A nanobody against a MazG-like protein from Devosiaceae

The target was an NTP pyrophosphohydrolase MazG-like domain-containing protein from Devosiaceae, or possibly one domain of it: MKPDKDAAQAQLAALTRAVGQVSDTYATRCDIDRDRDWAALKLSEETGELVAAFLKTTGRGRRAGESEDGLRQALEDEAADVLAMLLIFAKQNGIDLTAALERKWFRYLT

The binder was a nanobody, which started as: QVQLVETGGGLVQPGGSLRLSCTASGFIFRYTLMNWVRQAPGKGLEWLSRIIPKSGKAKYADSVKGRFTISRDNAKNTLYLQMNSLQPDDTAVYFCARERLGAFGGIDALDSWGQGTQVTVSS

Backbone model:
Amino acid sequence: MKPDKDAAQAQLAALTRAVGQVSDTYATRCDIDRDRDWAALKLSEETGELVAAFLKTTGRGRRAGESEDGLRQALEDEAADVLAMLLIFAKQNGIDLTAALERKWFRYLT
Amino acid sequence: QVQLVETGGGLVQPGGSLRLSCTASGFIFRYTLMNWVRQAPGKGLEWLSRIIPKSGKAKYADSVKGRFTISRDNAKNTLYLQMNSLQPDDTAVYFCARERLGAFGGIDALDSWGQGTQVTVSS
């Protein structure tokens, strides 16, 4: 069963607008140079940090007595960072994520 | 993985100077706000300074303003703290710290830390 395309597009657009506003405010306040490569490079960095956080939740790469709740929150936070950077990247490059998912993935739904 | 390595600590007489360095890897330094924090013996963490990546504009805690200067070299992925007019109450472990994406400053905004370098100011 395919997701409702109009609802999915609206939700992604709302999330993209919200994270974009935060990014704009942060870049202005902190004078971040969001050059041509910024979104792609930040997406790569945040993805690596997500994988590191995941390995810690499974007992790999951890050396100290970090709490299970703290590891879970760190994992969730890195997932949010990856999603935010992907949405910003897609907007910067004119990518319609819903259309791409429809073409590449959803066409295989029964 | 994020690594921050502080160097340049040591023993210095009151009134003396030291320059701390922090070499960064595992993240894109030129996009990232960087901070110095210290912890004196038996005390909590004290935020000292924050530097903006592009402009190099900095903020300082009142306790070090005018004596300490934060700077960065984005080409070398290195953060610096020039410390002048050191006094015994500057004795502490000094940490380099990365500021979390989208944070609003302060100790709670720091998500990665070095292991620290000891500075001891004593006659």

The site combined helices with an acidic loop. In the binder's CDR1, Phe27, Ile28 and Tyr31 lay along the target helix bearing Trp38, Leu41, Lys42 and Glu45. CDR2 covered target residues Cys30 to Asp33, while in CDR3 Arg98 formed salt bridges with target Glu45 and Glu49, and Phe104 rested against target Arg29. Numbering is sequential along each chain and follows no antibody scheme. All structures and outcomes here were computed from models of the interface, and none was measured.

The first mutant changed isoleucine 28 to histidine in CDR1, where the isoleucine lay against target Leu41 and hydrogen bonded through its backbone to Glu45. Predicted binding was essentially unchanged, so the starting design remained the incumbent, the best so far. His28 kept both contacts, leaned on target Glu45 and added a hydrogen bond to the Leu41 backbone, apparently an even trade for an aliphatic side chain.

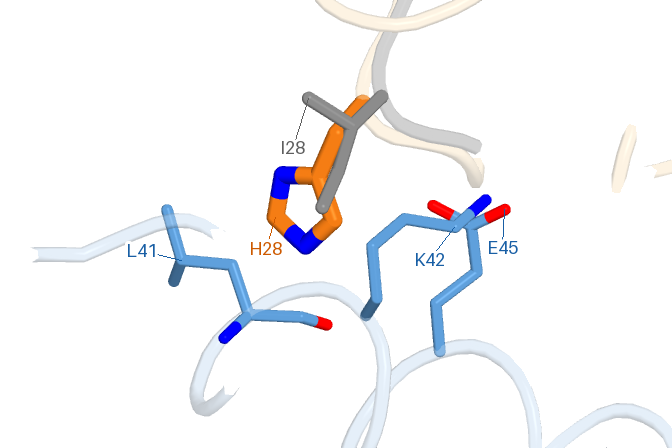
Isoleucine 28 to histidine, with the old side chain in gray, the new one in orange and target Leu41, Lys42 and Glu45 in blue. Throughout, dashed lines are the polar contacts of just the one model drawn; only those that persist from model to model count as bonds in the text.

Next came leucine 101 to phenylalanine in CDR3. The leucine only grazed target Tyr26, Lys42, Glu46 and Asp81. The modelled interaction got stronger, and this mutant became the incumbent. Phe101 settled against target Tyr26, Lys42, Glu46 and Met85, probably filling space that leucine could not. That seemed to outweigh the contacts that binder Phe27 and Arg98 lost with target Glu45.

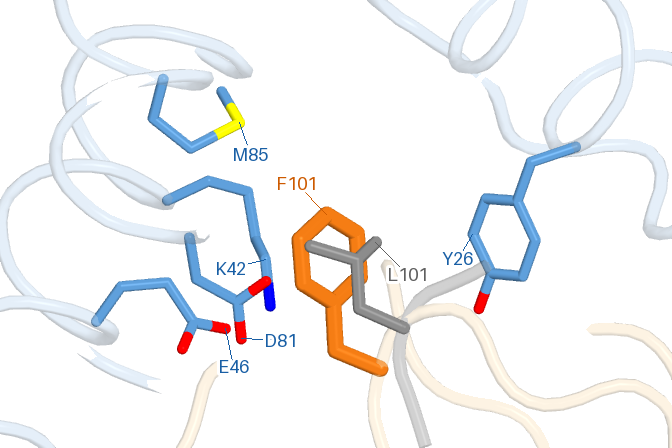
Leucine 101 to phenylalanine, with target Tyr26, Lys42, Glu46, Asp81 and Met85.

In CDR2, lysine 54 to asparagine replaced a side chain resting on target Asp33. It made no appreciable difference to predicted binding and was not kept. Asn54 lay against target Asp31 instead, so one loop contact seemed to stand in for another.

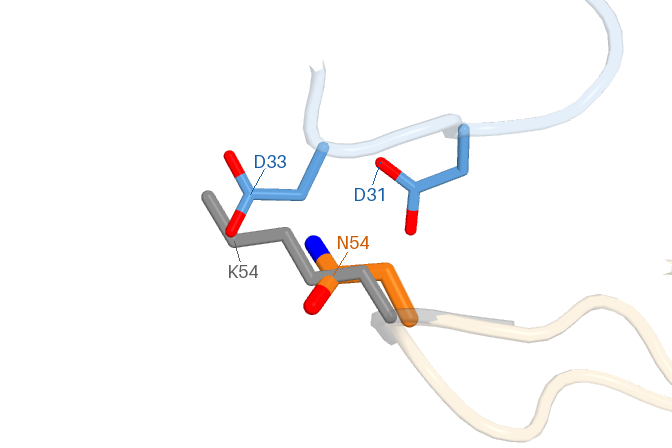
Lysine 54 to asparagine, with target Asp31 and Asp33.

One mutant combined tyrosine 31 to histidine, glycine 102 to tyrosine and phenylalanine 104 to tryptophan. Tyr31 hydrogen bonded to target Asp35 and the Trp38 backbone, and nestled against Trp38, Leu41 and Lys42. In CDR3, Gly102 brushed target Tyr26, and Phe104 lay on Tyr26 and Arg29. Together the substitutions were predicted to diminish binding and were dropped. Tyr102 gained a hydrogen bond to target Asp81 and Trp104 reached target Thr25, but His31 retained only its packing against Trp38 and Leu41. The losses in CDR1 may have outweighed the gains in CDR3.

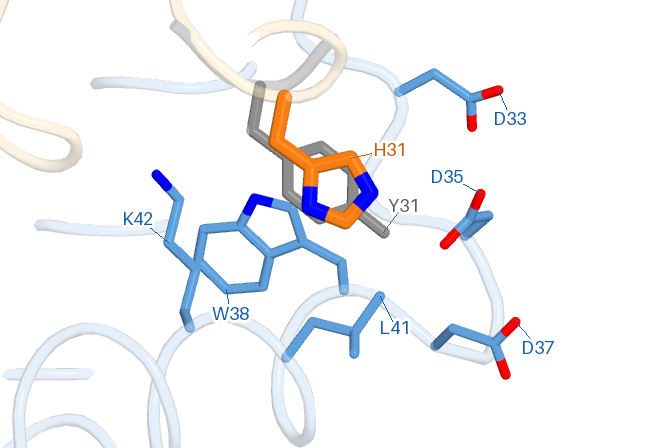
Tyrosine 31 to histidine, with target Asp35, Trp38, Leu41 and Lys42.

Phenylalanine 27 to serine, isoleucine 28 to tryptophan and lysine 54 to leucine were then made together. Phe27 by now only skimmed target Glu45, Ile28 contacted target Leu41 and Glu45, and Lys54 met target Asp33. The modelled interaction got far weaker, and the incumbent stayed. The binder could not be placed reliably, so there were no contacts to explain the result.

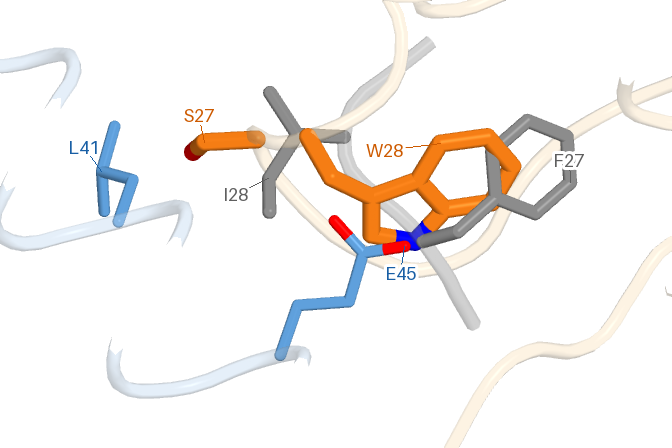
Isoleucine 28 to tryptophan and phenylalanine 27 to serine, with target Leu41 and Glu45.

Another mutant spanned all three CDRs, with arginine 30 to lysine, proline 53 to serine and phenylalanine 101 to glycine. Arg30 made glancing contact with target Asp35 and Leu41, Pro53 sat on target Ile32, and Phe101 lay among target Tyr26, Lys42, Glu46 and Met85. Predicted binding diminished, and the set was discarded. Lys30 had no consistent partner, Ser53 only grazed target Asp31 and Ile32, and Gly101 scarcely reached target Tyr26. Removing two well-seated rings was the likely cost, though their shares could not be separated.

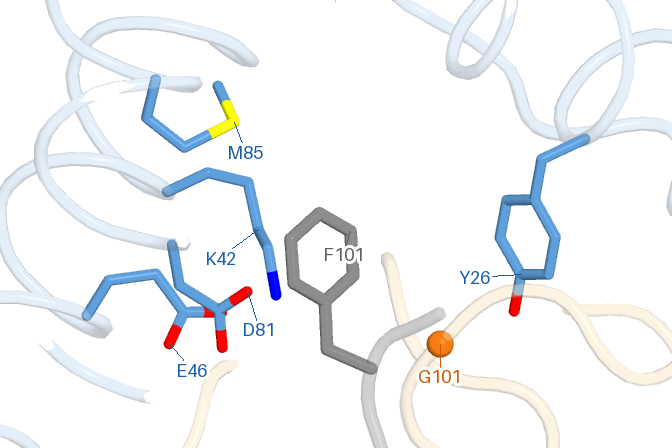
Phenylalanine 101 to glycine, with target Tyr26, Lys42, Glu46, Asp81 and Met85.

Phenylalanine 27 to arginine and isoleucine 28 to histidine were tried with serine 55 to asparagine. Phe27 and Ile28 faced the target helix around Glu45, while Ser55 in CDR2 hydrogen bonded to target Asp31. This combination was predicted to diminish binding greatly and was not kept. It gave no trustworthy pose to inspect. Since His28 alone had been tolerated, suspicion fell on the other two substitutions or on the combination.

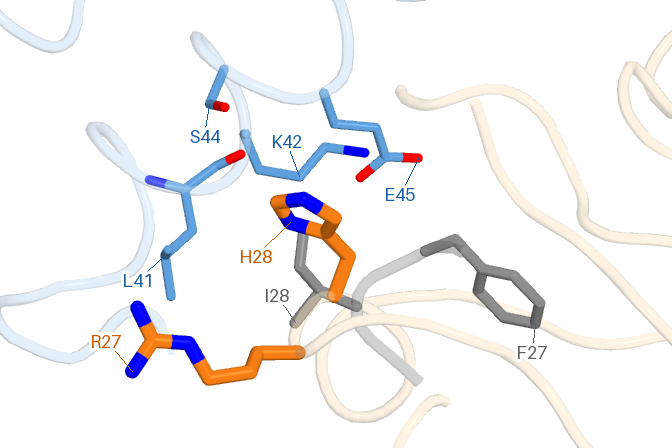
Isoleucine 28 to histidine and phenylalanine 27 to arginine, with target Leu41, Lys42, Ser44 and Glu45.

Within CDR1, phenylalanine 27 to aspartate, isoleucine 28 to leucine and tyrosine 31 to leucine altered the residues facing the target from Asp35 to Glu45. The modelled interaction became much weaker, leaving the incumbent in place. Asp27 and Leu28 both still met the helix, but Leu31 touched only target Trp38, and binder Phe101 lost target Lys42 and Met85. The missing tyrosine hydrogen bonds could have contributed, as could a new carboxylate near target Glu45.

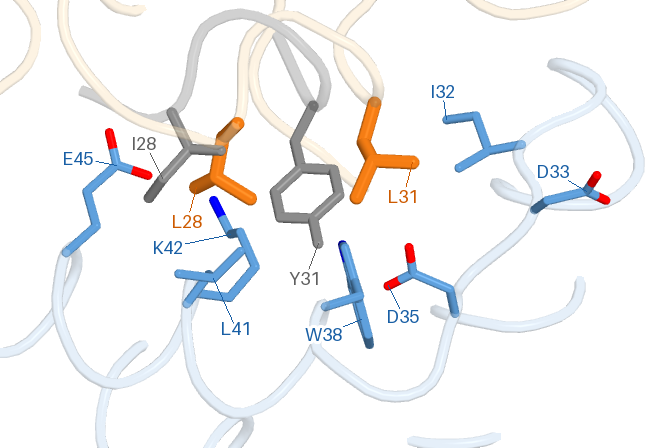
Tyrosine 31 to leucine and isoleucine 28 to leucine, with target Asp35, Trp38, Leu41, Lys42 and Glu45.

Glycine 102 to phenylalanine changed a CDR3 residue that only brushed target Tyr26. The substitution was predicted to boost binding and was carried forward. Phe102 lay against target Val22, Ser23 and Tyr26, probably burying helical surface that glycine had left uncovered, with no contacts lost elsewhere.

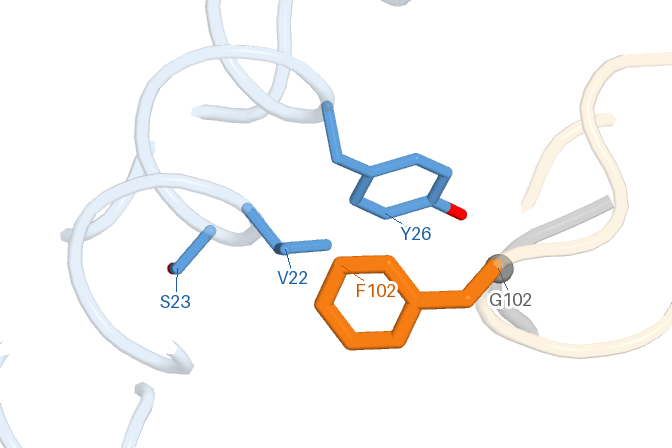
Glycine 102 to phenylalanine, with target Val22, Ser23 and Tyr26.

Tyrosine 31 to phenylalanine followed, at the residue that hydrogen bonded to target Asp35 and the Trp38 backbone. The modelled interaction weakened, so the tyrosine stayed. Phe31 still fitted against target Trp38, Leu41 and Lys42 but made neither hydrogen bond, and a new salt bridge from binder Arg30 to target Asp35 did not compensate. As the two side chains differ by just a hydroxyl, that group very likely mattered.

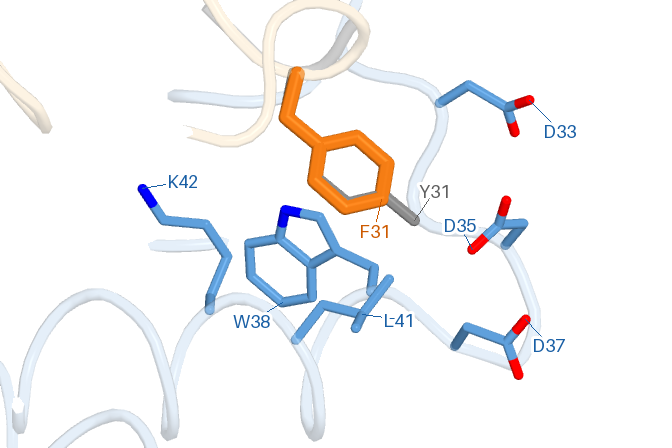
Tyrosine 31 to phenylalanine, with target Asp35, Trp38, Leu41 and Lys42.

Isoleucine 28 to histidine was then combined with isoleucine 52 to leucine and phenylalanine 104 to asparagine. Ile28 contacted target Leu41 and Glu45, Ile52 in CDR2 covered target Cys30 and Asp31, and Phe104 lay on target Tyr26 and Arg29. The modelled interaction got stronger, and all three entered the incumbent. His28 and Leu52 kept their predecessors' partners, while Asn104 had no stable contact. Elsewhere, binder Lys54 formed a salt bridge with target Asp33, and binder Phe27 and Arg98 recovered their contacts with target Glu45. The benefit may have come from a subtle reseating of the binder, and no single substitution could be credited.

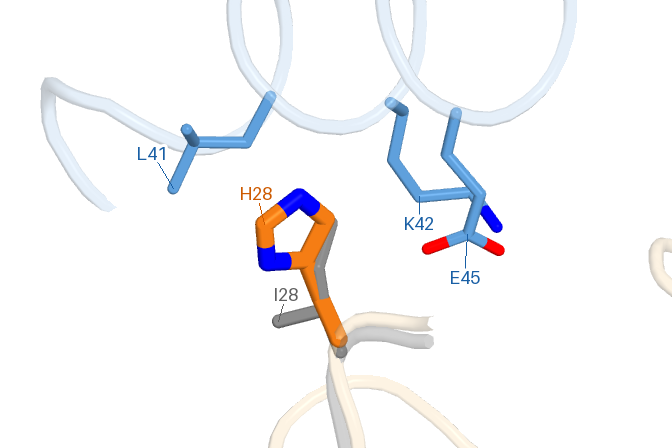
Isoleucine 28 to histidine, with target Leu41, Lys42 and Glu45.

Proline 53 to lysine replaced the CDR2 ring that sat on target Ile32. Predicted binding diminished, and the proline was retained. Lys53 made a salt bridge with target Asp33, but its neighbour Lys54 lost that same partner, and the Ile32 contact disappeared. The added charge apparently just took over an existing pairing at the expense of nonpolar packing.

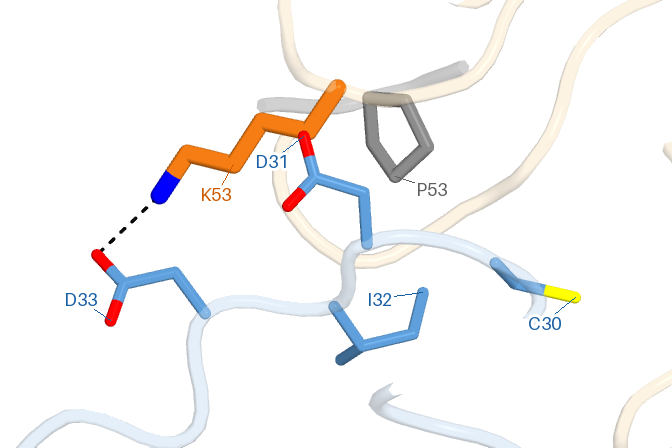
Proline 53 to lysine, with target Cys30, Asp31, Ile32 and Asp33.

Tyrosine 31 to valine changed the side chain spanning target Asp35, Trp38, Leu41 and Lys42. The modelled interaction got far weaker, and the mutant was set aside. Val31 reached only Trp38, and binder His28 lost its backbone hydrogen bond to target Glu45. Valine was presumably too short to cover the helix, and it had no polar group to offer Asp35.

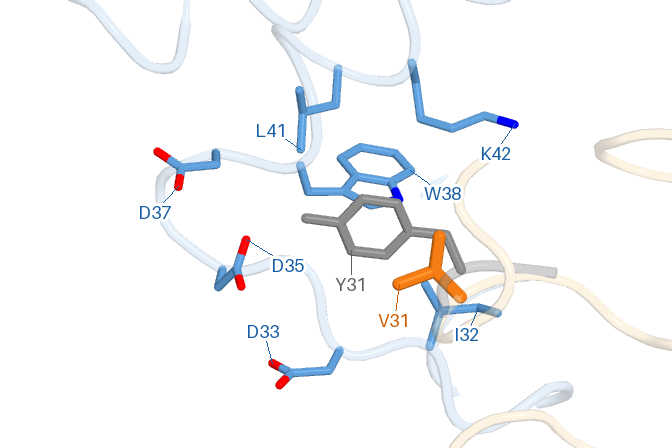
Tyrosine 31 to valine, with target Ile32, Asp35, Trp38, Leu41 and Lys42.

Tyrosine 31 to valine was also tried alongside arginine 100 to glutamate and phenylalanine 101 to asparagine. Tyr31 had the same partners as before, Arg100 skimmed target Tyr26, and Phe101 contacted target Tyr26, Lys42, Glu46, Asp81 and Met85. A large loss of binding was predicted, and none was kept. Val31 again met only target Trp38, Glu100 stayed peripheral, and Asn101 exchanged the ring's packing for hydrogen bonds to target Lys42 and Glu46. Valine alone had already been very costly, so the effect of the other two was unclear.

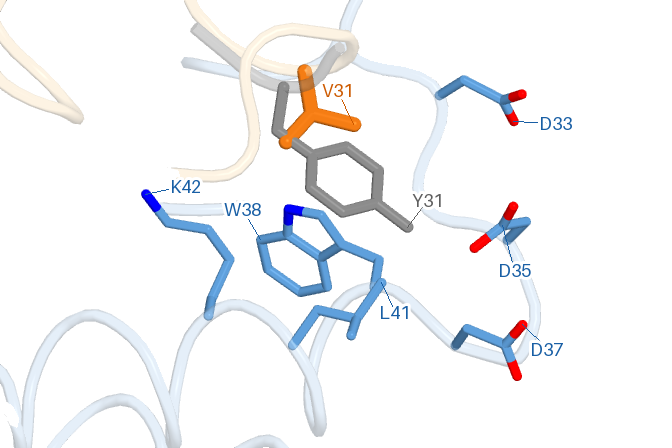
Tyrosine 31 to valine in the triple mutant, with target Asp35, Trp38, Leu41 and Lys42.

Tyrosine 31 to histidine was then made alone, where the tyrosine linked target Asp35 to the adjoining helix. The modelled interaction weakened sharply, and the incumbent stood. His31 touched only target Trp38. Although aromatic and capable of hydrogen bonding, histidine probably lacked the length to reach Asp35 while covering the helix.

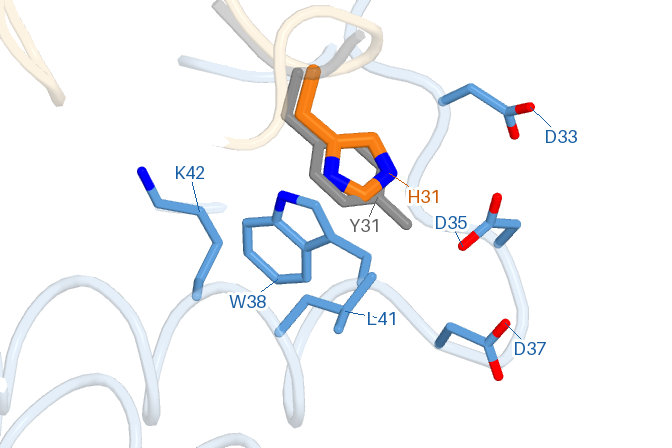
Tyrosine 31 to histidine, with target Asp35, Trp38, Leu41 and Lys42.

In CDR3, alanine 103 to lysine altered a residue in light contact with target Tyr26 and Arg29. It was predicted to diminish binding and was dropped. Lys103 merely grazed Tyr26, and binder Lys54 lost its salt bridge to target Asp33. A positive charge near Arg29 may have been unfavorable, but the local contacts gave no clear explanation.

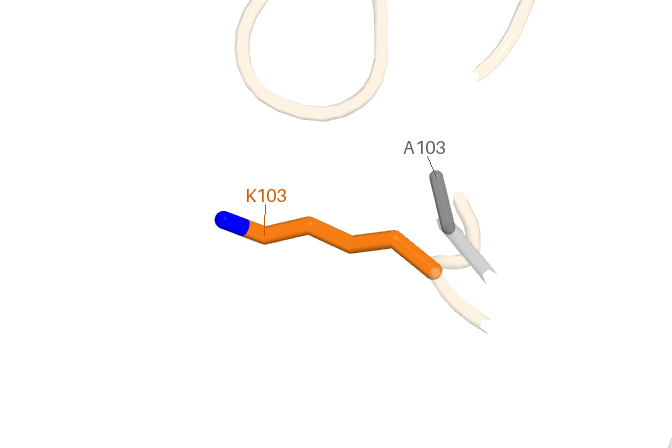
Alanine 103 to lysine, with no target residue close enough to be drawn.

Phenylalanine 102 to leucine replaced the ring lying on target Val22, Ser23 and Tyr26. The modelled interaction grew stronger, making this mutant the incumbent. Leu102 kept Val22 and Tyr26 as partners, and its backbone hydrogen bonded to target Arg29, against which binder Asn104 now rested. Binder Asp111 also no longer sat close to the like charge of target Glu49. The smaller side chain may have let CDR3 settle more comfortably, although binder Tyr31 lost contact with target Lys42 and binder Arg98 lost its salt bridge to target Glu45.

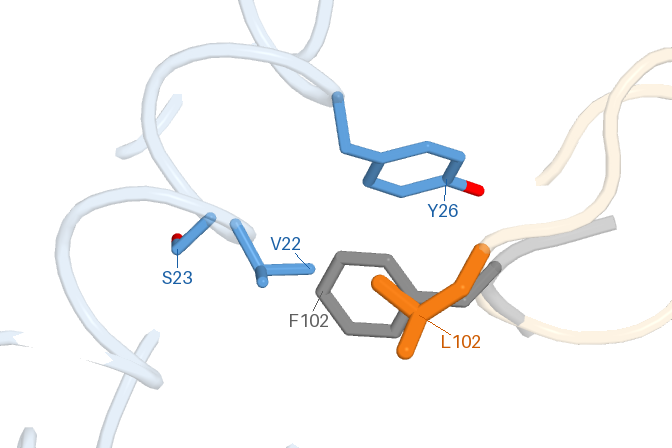
Phenylalanine 102 to leucine, with target Val22, Ser23 and Tyr26.

That mutant was the best overall, with a confidently modelled interface and far stronger predicted binding than the start. It carried isoleucine 28 to histidine, isoleucine 52 to leucine, leucine 101 to phenylalanine, glycine 102 to leucine and phenylalanine 104 to asparagine.

Its sequence was: QVQLVETGGGLVQPGGSLRLSCTASGFHFRYTLMNWVRQAPGKGLEWLSRILPKSGKAKYADSVKGRFTISRDNAKNTLYLQMNSLQPDDTAVYFCARERFLANGGIDALDSWGQGTQVTVSS

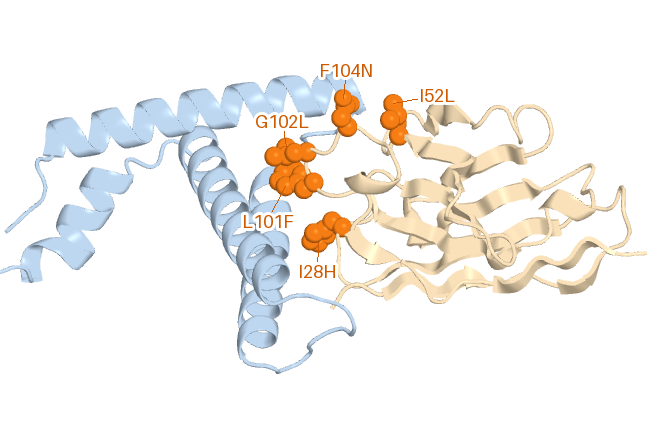
The whole final complex, with the target in pale blue, the binder in pale orange and the side chains that differ from the start as orange spheres.

Taken together, the predictions favored a binder with tyrosine at 31, where a ring could cover target Trp38 and Leu41 while a hydroxyl reached Asp35. In CDR3 they favored phenylalanine at 101, against target Tyr26, Lys42 and Met85, and a hydrophobic side chain at 102, against target Val22 and Tyr26, with leucine ahead of phenylalanine and phenylalanine ahead of glycine. In the best model, target Arg29 was held by hydrogen bonds from binder Asn104 and the backbone at 102 and 103. The target stretch from Cys30 to Asp33 was met by nonpolar packing from binder Leu52 and Pro53, a salt bridge from Lys54 and hydrogen bonds from Ser55. There was some latitude at binder position 28, where isoleucine and histidine both kept the backbone bond to target Glu45, and at 54, where asparagine was tolerated in an earlier incumbent.

The predictions disfavored every replacement tried for binder Tyr31, and lysine at 53 or 103 despite the site's many acidic residues. They also went against all the combinations that replaced binder Phe27 or Phe101, although those substitutions were never tested alone. Above all, they gave no reward for a new hydrogen bond or salt bridge that displaced the packing of Pro53 or accompanied the loss of Tyr31.